Design review: a minibinder against an Alphaproteobacteria acyl-CoA thioesterase

The target is an acyl-CoA thioesterase from Alphaproteobacteria, and the binder is a 68-residue minibinder.

Target sequence: MWKPTDAPVNSPVFSHEIRVTWGDCDPAQIAYTGRIPYWALESIDAWWEHSAGLDWYALNVDRAIGTPFVHMTLDFSAPITPRHTLRCQVALLKLGVRSIRHSVTGFQDATQCFKGEFVSVFVDTKTFTSRRPPDDLVKIFRALQSAPIAEGKA
Starting binder sequence: EEQRFALDRPGARVEVSFRYDFARERALYDVIIEVDGRRTRVNFDKAEWDASTVREDGRTYLRLRRKQ

The two are predicted to dock like this:
């Protein structure tokens, strides 16, 4: 199914594409609900790599910083089916003192299938205590924050 | 210098995200254009380029313009 271009530029957002396979689905060809949290977290990992330049492996192994999730919500609004790409749009909602909040919204074509919010906290992986993000990560997140793309006049 | 990407084109999708470039220590606009299933990626240094939307002759464009 072909769709016209949405006007997506009011707020920049990262998209991660997921191939939905037969094995992800029940006999009615609808993806098992339990796949959705997995796909959302995969999309957040991809956001870290794409936008912040550090995936979860690099963060944990090279920097000794973990980001365990402490809260997630998911709202489901349409079934996810095979033969259509699941596009998971990830946005950075908030950088807290010791935490980070993302949203993930999943689409197949123009249909929104789910929306969720995910909070993780920064921890020192050697001590398992919470910590502030290091200054270089704060710099990265601030550089990634911006106002919506404004309407320009010719 | 300026580049424009049509947003109203049937069969096309334009997505913009931010991407941090460690080598330059700067954020980039990462523009993905998908036309009839083919994807093209173009990056614009956020420090050197401004992104805006522009309406002209009833059409809407994403405009990347180099800062003065």
């Amino acid at each position: 199914m072909w769709k016209p271009t949405d006007a997506p530029v009011n707020s920049p957002v990262f998209s991660h594409e997921i191939r939905v396979t037969w094995g992800d689905c029940d006999p009615a060809q609808i993806a098992y609900t339990g796949r959705i949290p997995y796909w959302a977290l995969e999309s957040i990992d991809a956001w870290w790599e794409h936008s912040a330049g550090l995936d979860w492996y690099a963060l944990n192994v090279d920097r000794a910083i973990g980001t365990p999730f402490v809260h997630m919500t998911l709202d489901f609004s349409a079934p996810i089916t095979p033969r259509h790409t699941l596009r998971c749009q990830v946005a950075l909602l908030k950088l807290g003192v010791r935490s980070i909040r993302h949203s993930v919204t999943g689409f197949q074509d123009a249909t929104q299938c789910f929306k969720g919010e995910f909070v993780s906290v920064f921890v020192d992986t050697k001590t398992f205590t919470s910590r502030r993000p290091p200054d270089d990560l704060v710099k990265i997140f601030r550089a990634l924050q911006s106002a919506p793309i404004a309407e320009g006049k010719a | 210098e300026e580049q424009r990407f049509a947003l109203d084109r049937p069969g096309a999708r334009v997505e913009v995200s931010f991407r941090y470039d460690f080598a330059r220590e700067r954020a980039l606009y990462d523009v993905i254009i998908e036309v009839d299933g083919r994807r093209t990626r173009v990056n614009f240094d956020k420090a050197e380029w401004d992104a805006s939307t522009v309406r002209e002759d009833g059409r809407t464009y994403l405009r990347l313009r180099r800062k003065q």

Every structure described here was modeled, and every effect on binding is a computed interface score; nothing was measured at the bench.

1. A12→Q / the target: predicted unfavorable. The starting design was the running best, and it stayed so. Binder residue 12 sits in a loop ahead of the second strand, where the mutation replaced a small nonpolar side chain with a longer polar one. Neither the starting design nor this candidate had a reliably modeled position on the target, so no contact explains the drop.

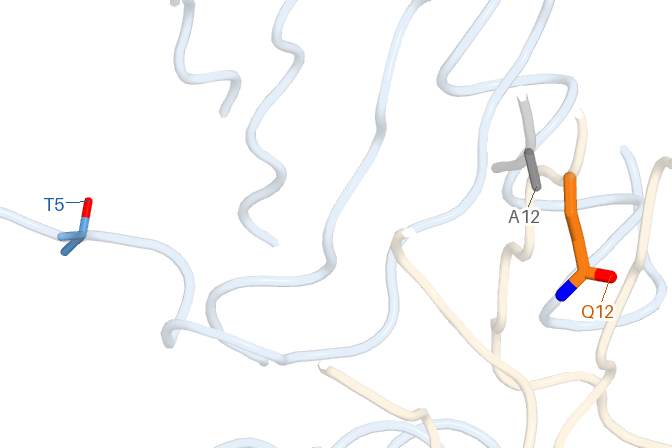
A12→Q on the binder, old side chain gray and new one orange, with target residue T5 in blue. Dashes in these pictures mark polar contacts in a single prediction; a bond that most other predictions lack is treated as absent in the text.

2. For the V54→A variant, predicted affinity for the target relative to the running best fell. The starting design was kept. V54 lies in the binder's fifth strand, and alanine keeps the nonpolar character but gives up bulk. With no dependable placement before or after, the loss of size is only a possible reason.

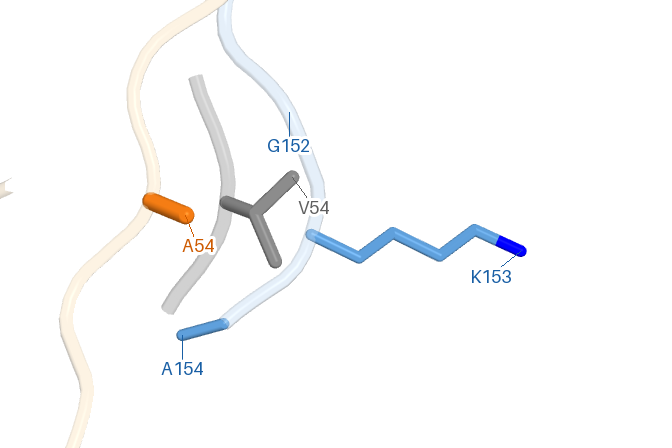
V54→A on the binder, with target residues G152, K153 and A154.

3. With L7→A/R19→Y/R39→Y made together, binding of this binder to the target would probably be compromised, according to the model. The starting design remained the running best. The candidate trimmed a loop leucine and replaced two strand arginines, in the second and fourth strands, with tyrosines, removing two positive charges. The placement was uncertain on both sides of the comparison, and the result cannot be assigned to any one of the three.

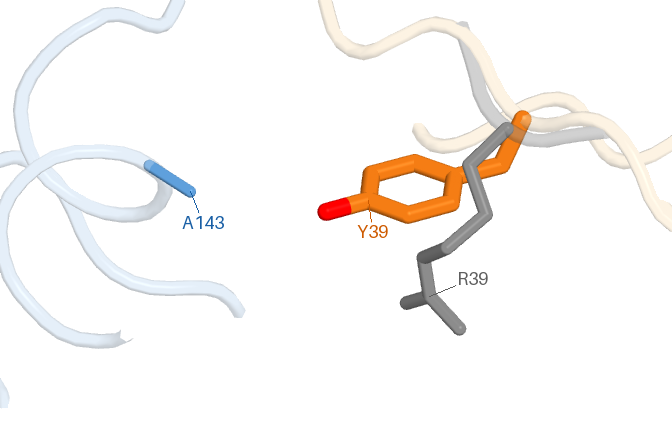
R39→Y, with the old binder laid onto the new pose and target residue A143 shown.

4. The modeled complex suggested that E25→S/A51→R/R65→E, versus the running best, loosened binding to the target. The starting design was carried forward again. The mutations fell in the third, fifth and sixth strands: one removed a negative charge, one added a positive charge, and one reversed a positive charge. No trustworthy interface was modeled in either state, so the contacts do not show which change mattered.

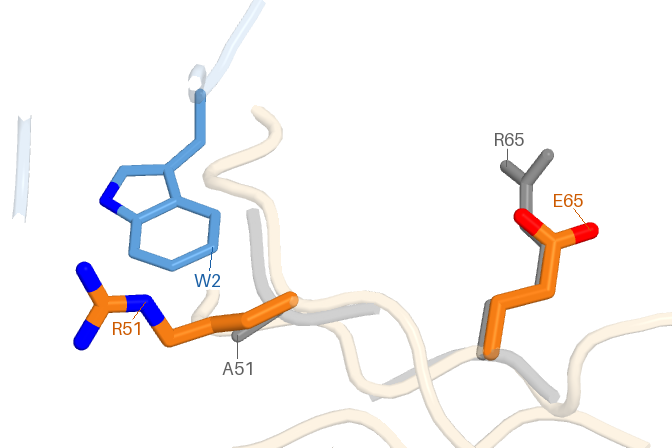
A51→R and R65→E, with the old binder laid onto the new pose and target residue W2 shown.

5. From what the model said, G11→M/A12→T/L62→F likely diminished binding. The starting design held its place. Two mutations enlarged neighboring loop residues, and the third put an aromatic ring in the sixth strand. The binder's position was again unresolved before and after, leaving the predicted loss unexplained and shared among the three.

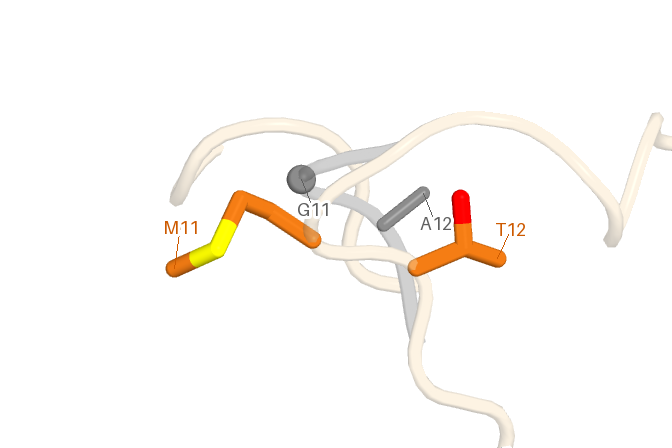
G11→M and A12→T on the binder, with the old binder laid onto the new pose and no target residue close enough to be drawn.

6. L7→V / the target: no predicted effect. The starting design stayed the running best. This loop mutation exchanged one branched nonpolar side chain for a slightly smaller one. Such a mild change may simply have had little to alter, although without a reliable pose the contacts cannot confirm it.

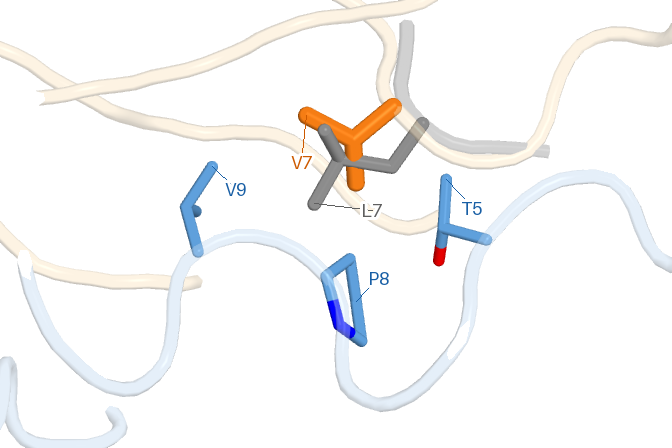
L7→V on the binder, with target residues T5, P8 and V9.

7. For the F18→L variant, predicted affinity for the target relative to the running best rose by a large margin, and this candidate became the new running best. Residue 18 is in the second strand. Phenylalanine had no dependable modeled contacts; leucine came with a confident placement, its side chain against target residues P12, L144 and S146 while its backbone hydrogen-bonded to target S51. A plausible reason is that this nonpolar site suits leucine's smaller bulk better than an aromatic ring.

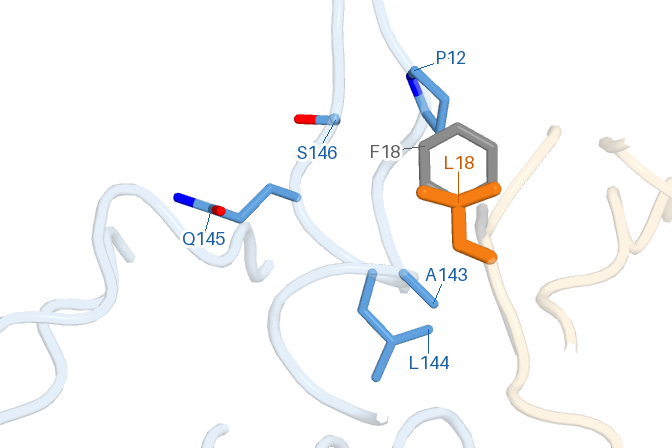
F18→L on the binder, with target residues P12, A143, L144, Q145 and S146.

8. If T53→I were made, binding of this binder to the target would probably be untouched, by the model's estimate. The running best, with L18, was retained. T53, in the fifth strand, paired through its backbone with target A150 and G152. Isoleucine kept that pairing and added nonpolar contact with target I149, while binder R39 gained a salt bridge with target E17. The preserved backbone pairing may explain the tolerance; the added contacts brought no predicted benefit.

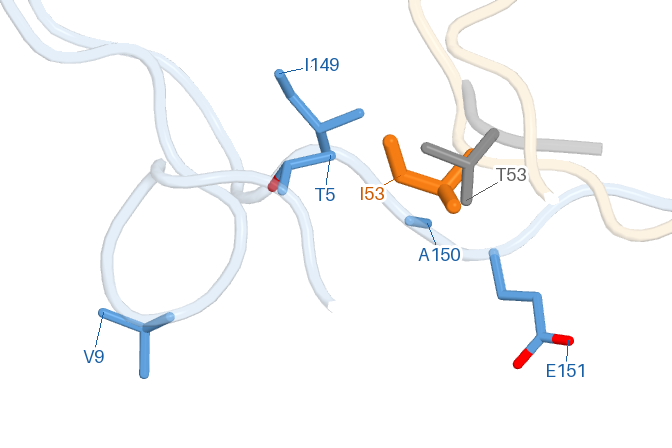
T53→I on the binder, with target residues T5, V9, I149, A150 and E151.

9. The modeled complex suggested that D57→G, versus the running best, did not change binding to the target. The running best was unchanged. D57 is in a loop, and neither the aspartate nor the glycine made a lasting contact with the target. Removing a charge that was not engaged would be expected to matter little.

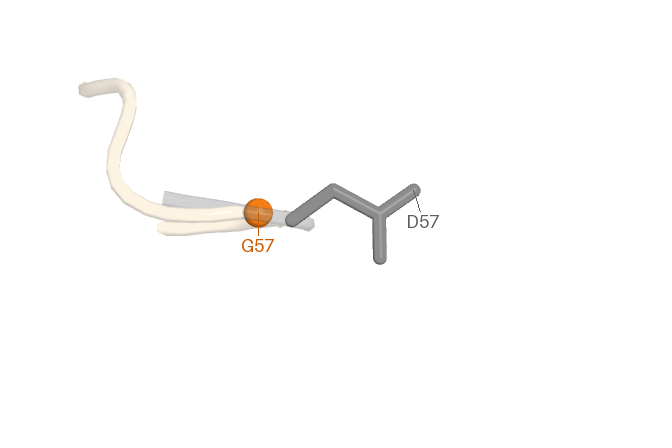
D57→G on the binder, with no target residue close enough to be drawn.

10. From what the model said, L18→E likely diminished binding, and severely. The L18 design was kept. Leucine had rested against target P12, L144 and S146, with its backbone bonded to target S51; with glutamate, the confident placement disappeared. The probable reason is that a charged side chain is poorly suited to the nonpolar surroundings of P12 and L144.

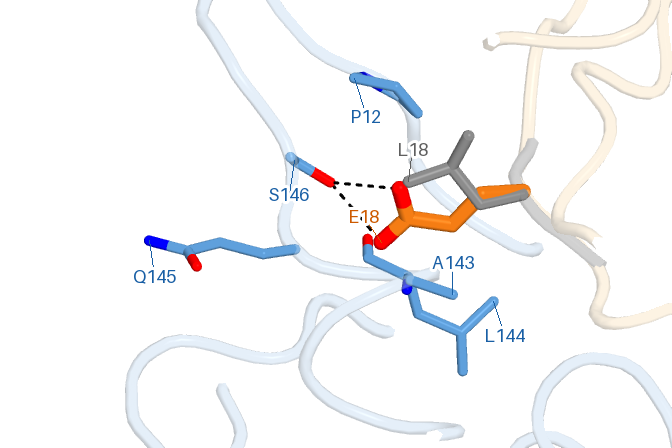
L18→E on the binder, with target residues P12, A143, L144, Q145 and S146.

11. E25→L / the target: strongly unfavorable, as predicted. The running best kept its glutamate. E25, in the third strand, formed a salt bridge with target K139. Leucine carries no charge and cannot replace that attraction, which probably contributed to the loss; the candidate no longer had a dependable pose.

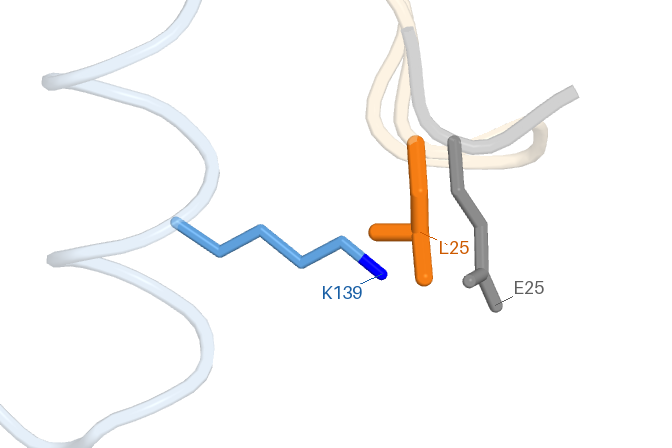
E25→L, with the variant laid onto the earlier design's pose and target residue K139 shown.

12. For the E34→D variant, predicted affinity for the target relative to the running best stayed level. The running best was not replaced. E34, in the third strand, sat near target E17, a pairing of like charges. The shorter aspartate had no steady contact, and binder R39 picked up a salt bridge with E17. Easing the repulsion might have been expected to help, but the prediction did not move, and the contacts do not say why.

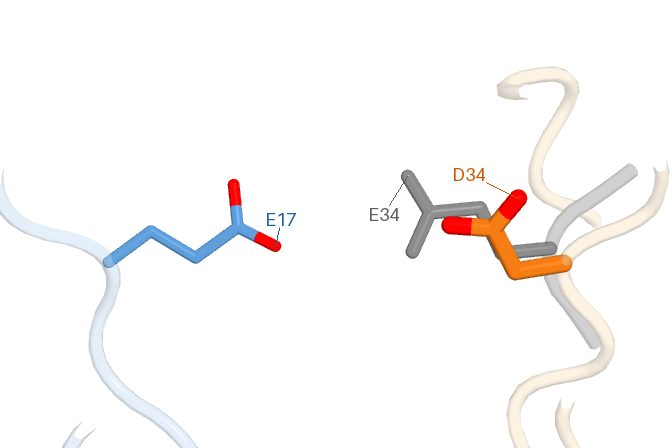
E34→D on the binder, with target residue E17.

13. If E56→R were made, binding of this binder to the target would probably be untouched, in the model's view. The running best stayed. E56, in the fifth strand, lay against target A154, and arginine kept only a marginal touch there. Because alanine offers no charge to either side chain, reversing the sign may have cost little.

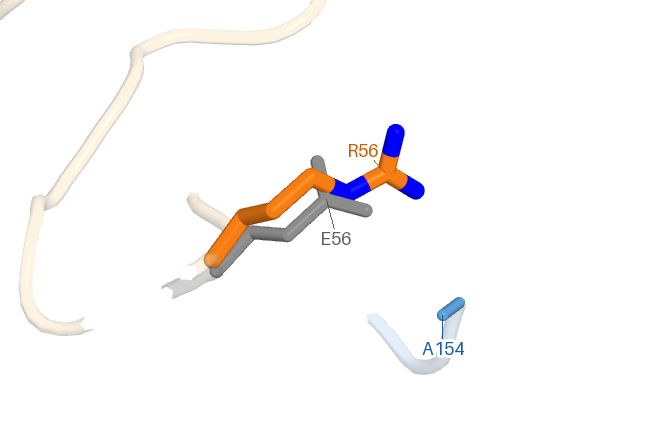
E56→R on the binder, with target residue A154.

14. The modeled complex suggested that R13→E, versus the running best, loosened binding to the target. The running best kept its arginine. R13, in the second strand, formed a salt bridge with target E17, though it also sat near the like-charged target R87. Glutamate had only a slight contact with target K3, and the binder shifted. Lost along the way were the backbone pairing of binder V16 with target V13, and the contacts of binder S17 with target F14 and of binder L18 with target P12. Replacing attraction to E17 with likely repulsion is a reasonable explanation.

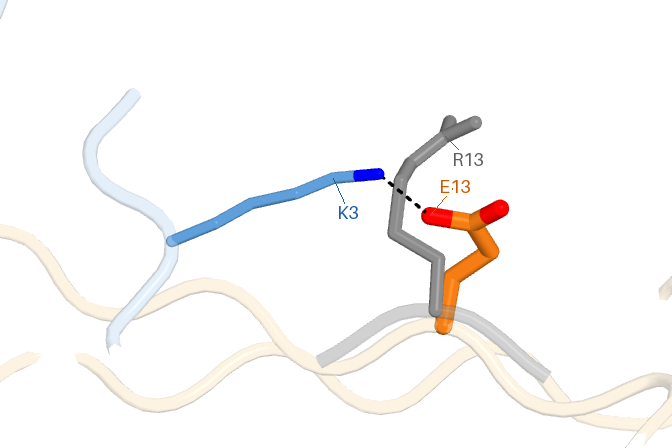
R13→E, with the old binder laid onto the new pose and target residue K3 shown.

15. From what the model said, Y20→W likely enhanced binding, and this candidate became the new running best. In the second strand, Y20 paired through its backbone with target S51 and lay against target I140 and A143. Tryptophan kept all of that and also reached target A52 and K139. Binder R13 gained contact with target R87, and binder E15 a hydrogen bond to target Q89, while binder S17 and R19 lost contacts with target F14 and H50. The larger aromatic surface probably favored the change.

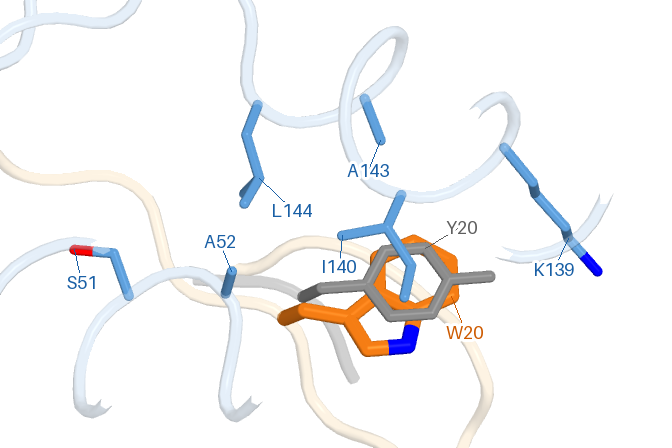
Y20→W on the binder, with target residues S51, A52, K139, I140, A143 and L144.

16. F22→L / the target: predicted unfavorable. The running best, now with L18 and W20, was kept. F22, in a loop, touched target G53 and I140; leucine held G53 but lost I140. Binder S17 regained target F14, while binder E15 lost its bond to target Q89. The smaller, non-aromatic side chain probably covered less of this nonpolar patch.

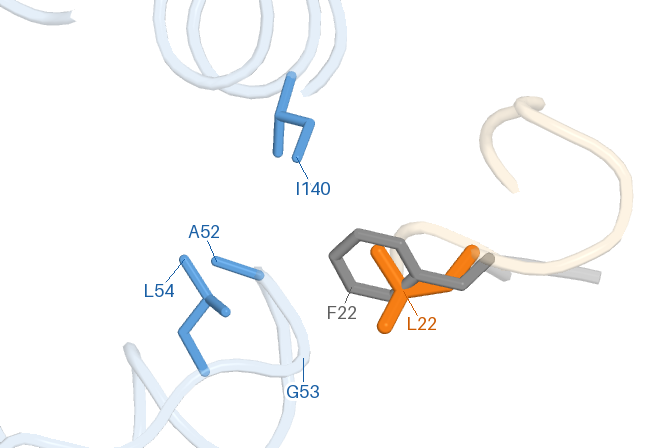
F22→L on the binder, with target residues A52, G53, L54 and I140.

17. For the R19→Q variant, predicted affinity for the target relative to the running best stayed level, and the running best was retained. R19, in the second strand, lay against target S51. Glutamine kept that contact, and its side chain formed a hydrogen bond to the backbone of target H50. The new bond may have offset the loss of arginine's size and charge.

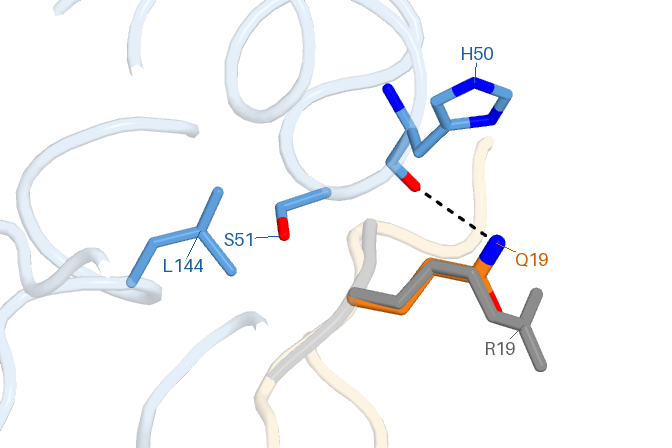
R19→Q on the binder, with target residues H50, S51 and L144.

18. If A12→V/A51→I/S52→E were made together, binding of this binder to the target would probably be improved, and the candidate became the new running best. V12, in the loop, made no steady contact, just as A12 had not. In the fifth strand, I51 settled against target I149 and E52 against target G152, where A51 and S52 had made only light contact. Binder V16 gained target P12, while binder E15 lost its bond to target Q89. Greater nonpolar contact at I149 is a likely contributor, but the three mutations were not separated.

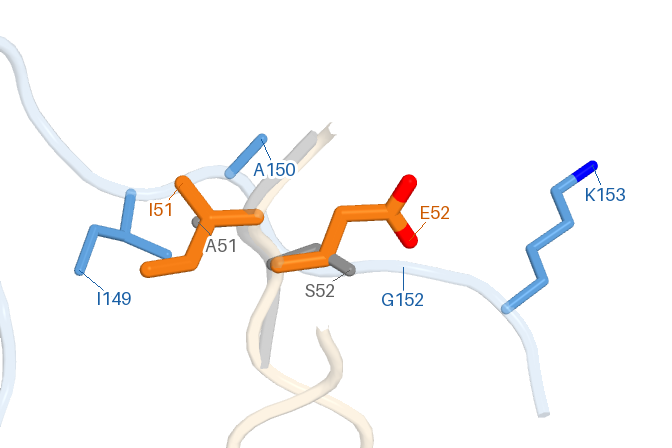
A51→I and S52→E on the binder, with target residues I149, A150, G152 and K153.

The overall best is this last candidate, which carries A12→V, F18→L, Y20→W, A51→I and S52→E and is predicted to bind far better than the starting design.

Final binder sequence: EEQRFALDRPGVRVEVSLRWDFARERALYDVIIEVDGRRTRVNFDKAEWDIETVREDGRTYLRLRRKQ

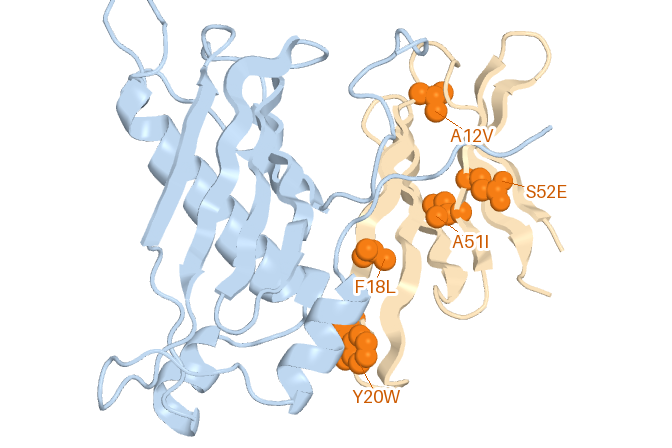
The whole final complex, target in pale blue and binder in pale orange, with the side chains that differ from the start as orange spheres.

What this target wants from a binder

The predictions favor a second strand that places nonpolar side chains against the target while its backbone pairs with target S51 and V13. Position 18 carries the clearest lesson: leucine, beside target P12 and L144, was favored over both phenylalanine and glutamate. Position 20 favored a large aromatic, with tryptophan ahead of tyrosine over target A52, K139, I140 and A143. Position 22 favored phenylalanine over leucine near target G53 and I140.

Charge matters where it meets its opposite. Keep glutamate at 25 for target K139; leucine there was strongly disfavored. Keep a positive charge at 13, since reversing it was predicted to hurt, although in the final model R13 lies near target R87 rather than bridging E17. E15 does form a salt bridge with R87 there, but it was never varied.

Along the fifth strand, T53 pairs by backbone with target A150 and G152, and its side chain seems open to change. Isoleucine at 51 and glutamate at 52 came in together with valine at 12, so their separate value is unknown. Valine at 54 looks preferable to alanine, though that comparison lacked a reliable pose.

Avoid charge at position 18, loss of the acid at 25, and shrinking the aromatic at 22. Positions 7, 19, 34, 56 and 57 tolerated the single mutations tried, so they look like poor places to seek large gains.